The starting design was an antibody Fv directed at the CpmK protein of Cronobacter. Residues are numbered sequentially along each chain; binder residues are marked VH or VL, and unmarked residues belong to the target.

Target sequence: MRRLAALAILLISTSSMAQQTAPYRARLQQALNAQSLCLGETAWPVTSRAGADVWLHARMEALVDAGLVVSRREGPQKRWTLTPTGRAEFHRHHDFCYGKMRVRTLEIKPQRDGIQAIFTYDIPALPHWAKTPSLRMADSELDNLISGIDNVHYQAVFIRENNGTLRLARGPEPLDLLY

Starting design: VH: QVQLQESGPGLVKPSETLSLTCTVSGGSISSIGFYWGWIRQPPGKGLEWIGSIRFSGRTYYNPSLKSRVTISVDTSKNQFSLKMNSMTAADTAVYYCARVAILIFDSDGRHRSQLVKYWGQGTLVTVSS VL: QSALTQPPSVSGAPGQRVAISCTGSSANISSRSGRHWYQQLPRTAPKLLIYGSNNRPSGVPDRFSGSQSGTSASLVITGLQPEDEADYFCQSNLGLGSFLVFGTGTKVTVL

All structures and outcomes described here were computed predictions, not laboratory measurements. The Fv sat across the target helix around S140 to S147 and the tail from D176 to Y179. VH R54 and VH R58 formed salt bridges with D143, VH R112 paired with D139 and E141, and VH F105 rested among L32, Q35, M101, Y154 and P172. VH L115, VH Y118 and VL Y51 met the tail, while VL F99 lay against W55.

In the first trial, the binder bearing VH F105T, VH L115M and VL F99L was predicted to engage the target far less tightly than the starting design. No reliable pose emerged. Two aromatic rings and the leucine beside L177 had been replaced together, so the loss could not be assigned to one mutation.

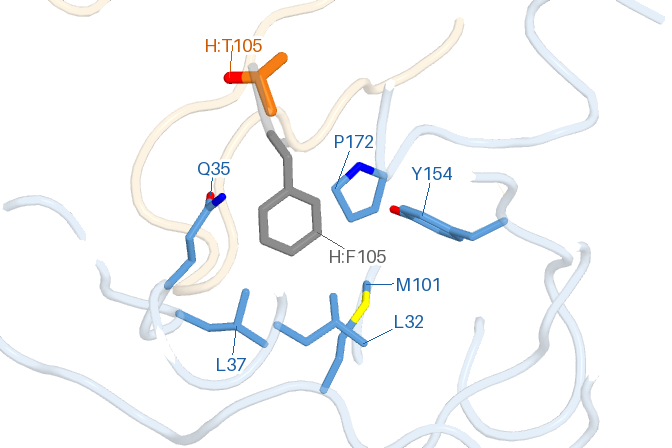
VH F105T laid onto the earlier pose near L32, M101 and P172, with the old side chain gray, the new one orange and target residues blue. Each close-up shows one of several predicted models, with close polar atoms joined by dashes; the discussion ignores those that don't recur across predictions.

With VH L115W and VL Y51M installed, the binder was expected to prove inferior to the running best. Its placement was again uncertain. Both original residues had touched L177, and methionine could not reproduce the tyrosine's hydrogen bond to E173, so disturbance around the tail was a plausible cause.

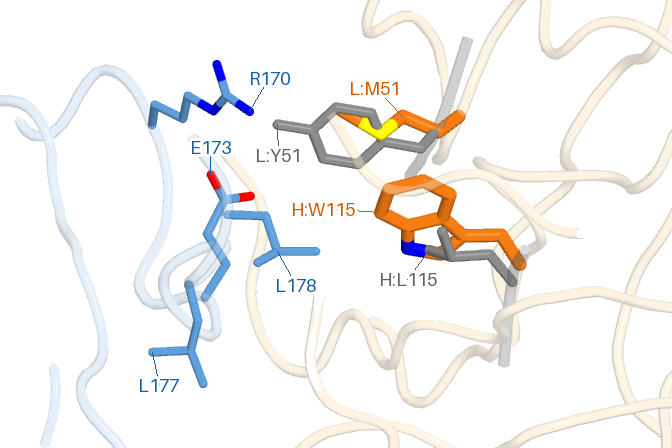
VL Y51M and VH L115W near E173, L177 and L178.

With VH G33D, VH R54Q and VH R112Y, the binder was modelled to grip the target far worse. No dependable structure was obtained. Removing two salt-bridging arginines while adding a carboxylate may have suited the acidic stretch of D139, E141 and D143 poorly.

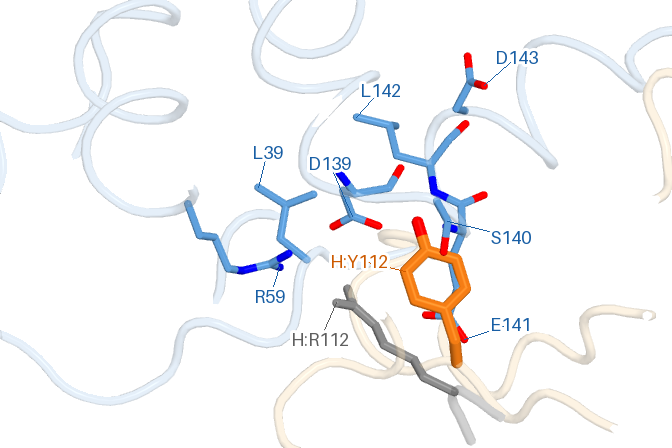
VH R112Y laid onto the earlier pose near R59, D139 and E141.

The binder bearing VH K117D was predicted to engage the target about as tightly as the running best. The aspartate sat against L177 and L178, which the lysine had only grazed, but this closer contact brought no evident gain and the mutation was set aside.

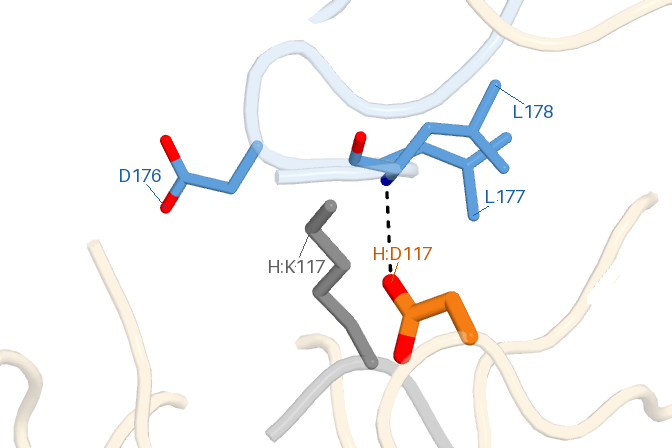
VH K117D beside D176, L177 and L178.

With VH R58V installed, the binder was expected to prove equivalent, and the running best stood. The salt bridge to D143 disappeared, but VH Y35 gained a hydrogen bond to that residue, as did VH R54 to S147 and VH Y60 to the R136 backbone. These neighbours may have compensated.

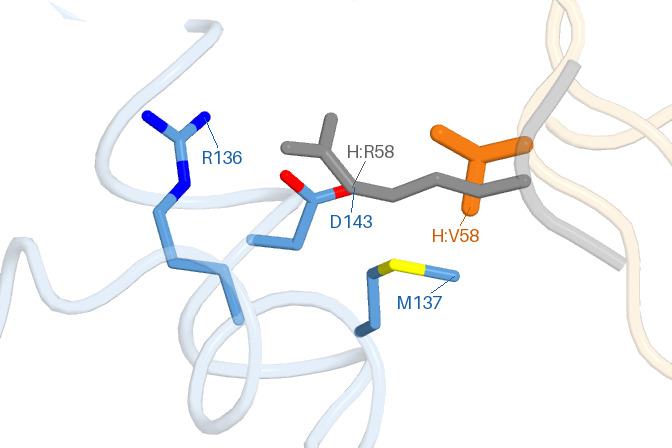
VH R58V near R136, M137 and D143.

With VH G33A, VH S113G and VH Q114W, the modelled grip was far better, and this design became the running best. The tryptophan preserved the glutamine's hydrogen bond to S140 while laying its broad ring against S140 and N144. The alanine exchanged a backbone hydrogen bond to N144 for nonpolar contact with V152, and neither residue at VH 113 touched the target consistently. Added buried surface probably helped, although the individual contributions were not separated.

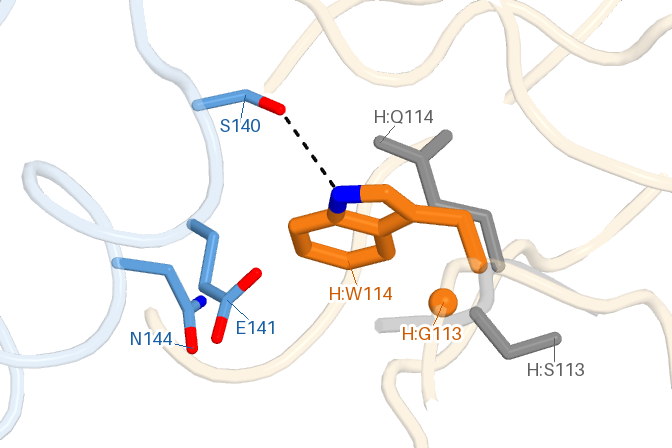
VH Q114W and VH S113G near S140, E141 and N144.

The binder bearing VL F99W was predicted to engage the target less tightly than the running best. The larger ring still met W55, and VL Y51 even gained hydrogen bonds to R170 and E173, so the contacts did not explain the decline.

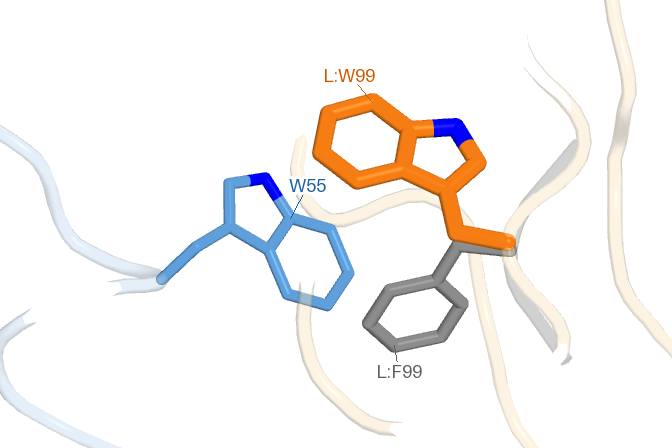
VL F99W beside W55.

With VH R54S and VH F105S installed, the binder was expected to prove inferior. The VH R54 salt bridge to D143 was lost, and the serine at VH 105 offered only a hydrogen bond to Q35 where the ring had also covered L32, L37, M101 and P172. A small polar side chain seemed a poor match for that largely hydrophobic patch, though either mutation could have contributed.

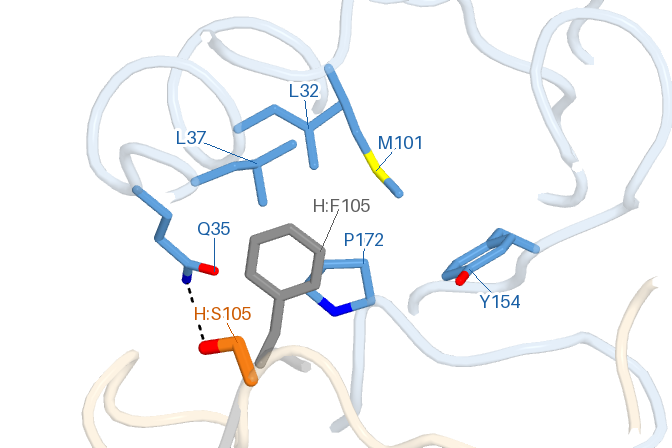
VH F105S among L32, Q35, L37, M101 and P172.

With VH R112P, the binder was modelled to grip better, and the mutation was carried forward. The arginine's salt bridge to E141 and hydrogen bond to the C38 backbone gave way to a proline with no lasting target contact. Elsewhere, VH L103 gained contact with E173 and VH Y118 with L178. Proline restricts the backbone, so it may have held CDR-H3 in a more favorable shape.

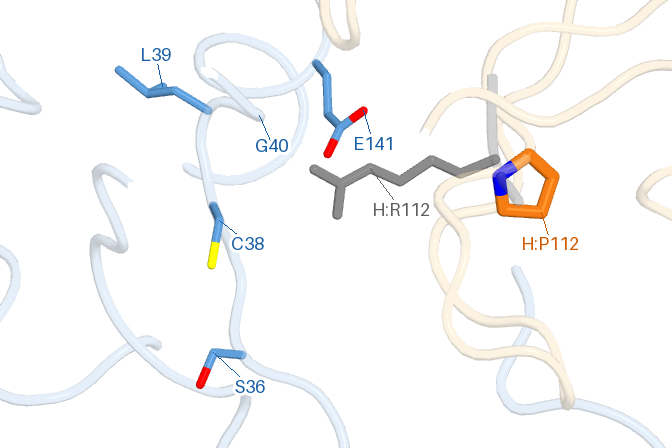
VH R112P near C38, L39 and E141.

The binder bearing VH L103I and VH H111R was predicted to engage as tightly as the running best, and neither mutation was kept. VH 103 shifted from E173 to L177, while the arginine turned simple contact with E141 into a salt bridge and bonded to the C38 backbone. Hydrogen bonds lost from VH Y60 and VH R99 may have offset this.

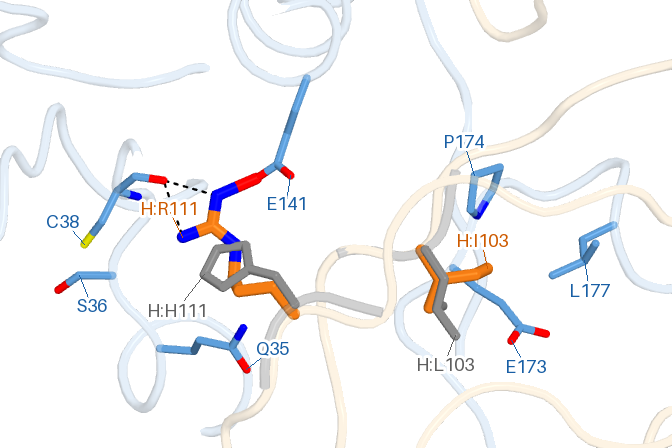
VH H111R and VH L103I near C38, E141, E173 and L177.

With VH Y60K, VH F105Y and VL L94H installed, the binder was expected to prove inferior. The tyrosine at VH 105 retained the phenylalanine's contacts. The lysine, however, lost the former ring's contact with S140 and bonded to the backbone of M137 instead of R136, and the histidine left W55. These losses were the more visible explanation, though none was tested alone.

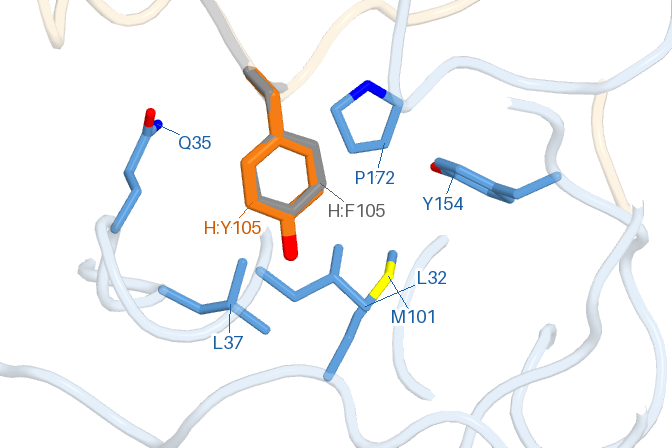
VH F105Y among L32, Q35, M101 and P172.

With VL L96G, the modelled grip was about the same, leaving the running best unchanged. Side-chain contact with L39 and G40 was replaced by backbone hydrogen bonding to S140, and VL G97 bonded to the A138 backbone. The loop apparently traded one attachment for another of similar worth.

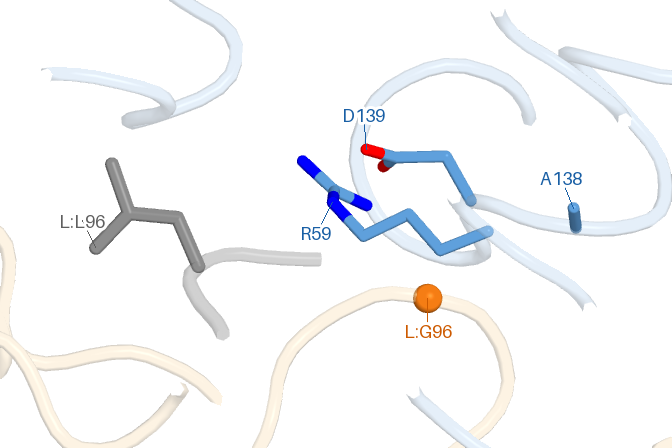
VL L96G near R59, A138 and D139, with the old binder laid onto the new pose.

The binder bearing VH I102L and VH K117D was predicted to engage more tightly and became the running best. The isoleucine had touched only E141, whereas leucine, which branches farther from the backbone, also reached N144 and L145. The aspartate added contact with L177 and a hydrogen bond to the L178 backbone. Because VH K117D had been neutral alone, the leucine was the likelier contributor, but that earlier trial used a different background.

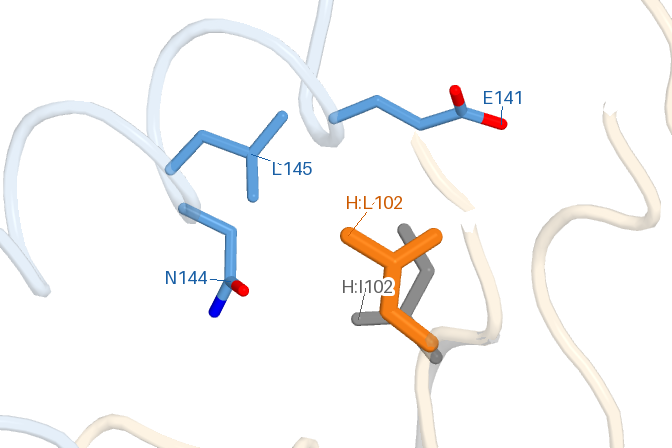
VH I102L against E141, N144 and L145.

With VH I32T, VH R54H and VL S98L installed, the binder was expected to prove equivalent, and the mutations were not retained. The threonine stayed against S147 and V152 and hydrogen-bonded to N151, while the histidine gave up the D143 salt bridge. VL 98 kept its bond to S140, which ran through the backbone. The VH R54 salt bridge thus appeared dispensable in this combination.

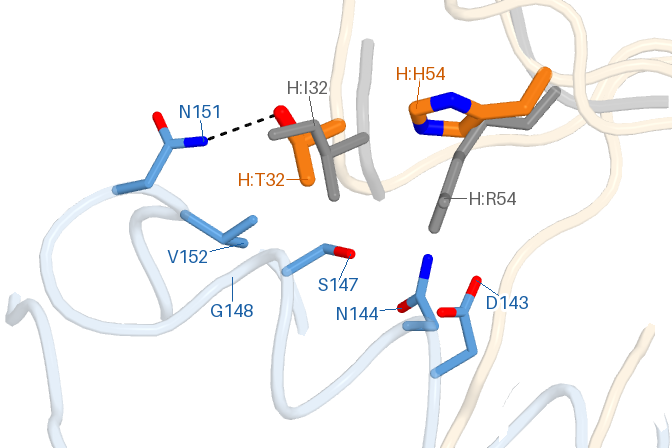
VH I32T and VH R54H near D143, S147, N151 and V152.

With VH R58T, VH L102Y and VL G97F, the modelled grip was worse. The threonine lost contact with M137 and the salt bridge to D143, and the tyrosine no longer met N144. The phenylalanine reached W55, A58 and A138 but lacked the glycine's backbone bonds to A138 and S140. Since VH R58V had been tolerated earlier, the two bulkier residues were the stronger suspects.

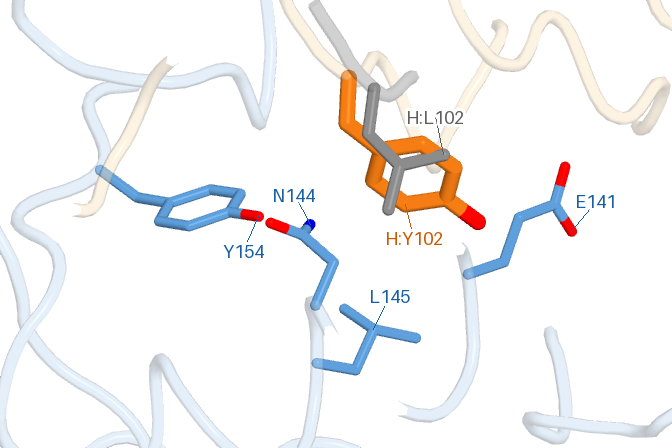
VH L102Y near E141, N144, L145 and Y154.

The binder bearing VH G113H was predicted to engage far less tightly than the running best. Both residues only brushed E141, but VH H111 lost its hydrogen bond and contact there, and VH L103 left E173. The position had previously held serine and glycine, suggesting that a bulky side chain distorted the loop.

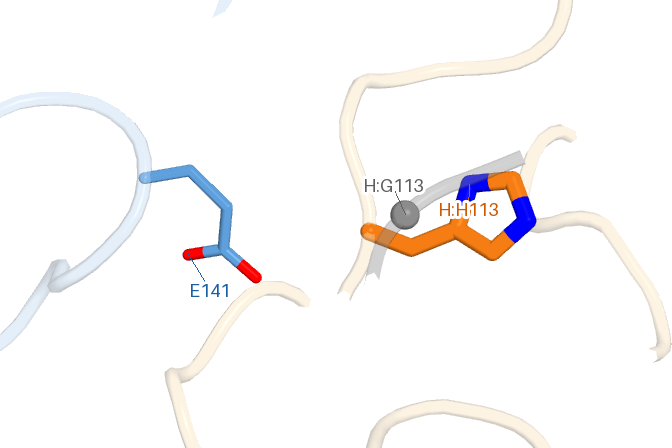
VH G113H beside E141.

With VH F105I, VH L115D and VL R35M installed, the binder was expected to prove far inferior. It could not be placed with confidence. The mutations removed the ring from the L32 patch, put a charge near L177 and replaced an arginine that had no persistent target contact, but their effects could not be disentangled.

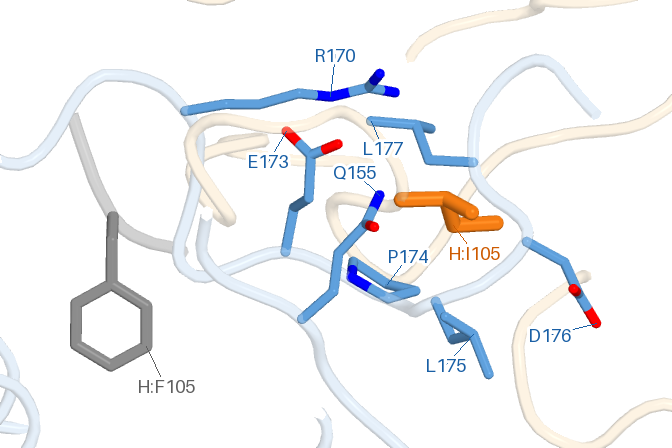
VH F105I laid onto the earlier pose, with E173, P174 and L177 among the target residues drawn.

The best design overall was therefore the one from the thirteenth trial, carrying VH G33A, I102L, R112P, S113G, Q114W and K117D with VL unchanged. Its interface was modelled with confidence, and it was predicted to bind far better than the starting design.

Final design: VH: QVQLQESGPGLVKPSETLSLTCTVSGGSISSIAFYWGWIRQPPGKGLEWIGSIRFSGRTYYNPSLKSRVTISVDTSKNQFSLKMNSMTAADTAVYYCARVALLIFDSDGRHPGWLVDYWGQGTLVTVSS VL: QSALTQPPSVSGAPGQRVAISCTGSSANISSRSGRHWYQQLPRTAPKLLIYGSNNRPSGVPDRFSGSQSGTSASLVITGLQPEDEADYFCQSNLGLGSFLVFGTGTKVTVL

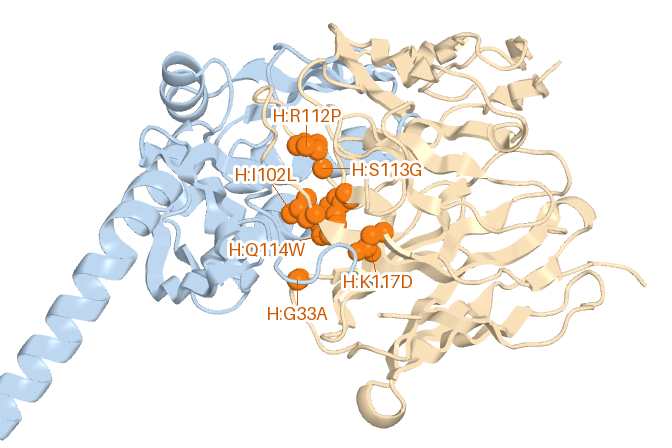
The final complex, with the target pale blue, the binder pale orange and side chains differing from the start shown as orange spheres.

Taken together, the predictions favored close coverage of the S140 to L145 helix face, with tryptophan at VH 114 and leucine at VH 102, supported by alanine at VH 33 against V152. Each of these arrived alongside other mutations. The evidence was more direct for the shape of CDR-H3: proline at VH 112 was preferred to a salt-bridging arginine, and glycine at VH 113 was strongly preferred to histidine. The favored design also kept phenylalanine at VH 105 in the L32, M101 and P172 patch, phenylalanine at VL 99 against W55, and backbone bonds from VL G97 to A138 and S140. VH D117, VH Y118 and VL Y51 held the tail.

The predictions argued against bulk at VH 113 and tryptophan at VL 99. They also counselled caution at VH F105 and VH L115, where every replacement fared worse, although always in combination. Salt bridges were a weak guide, since either arginine facing D143 could be lost, and another added at E141, in designs whose predicted binding hardly changed.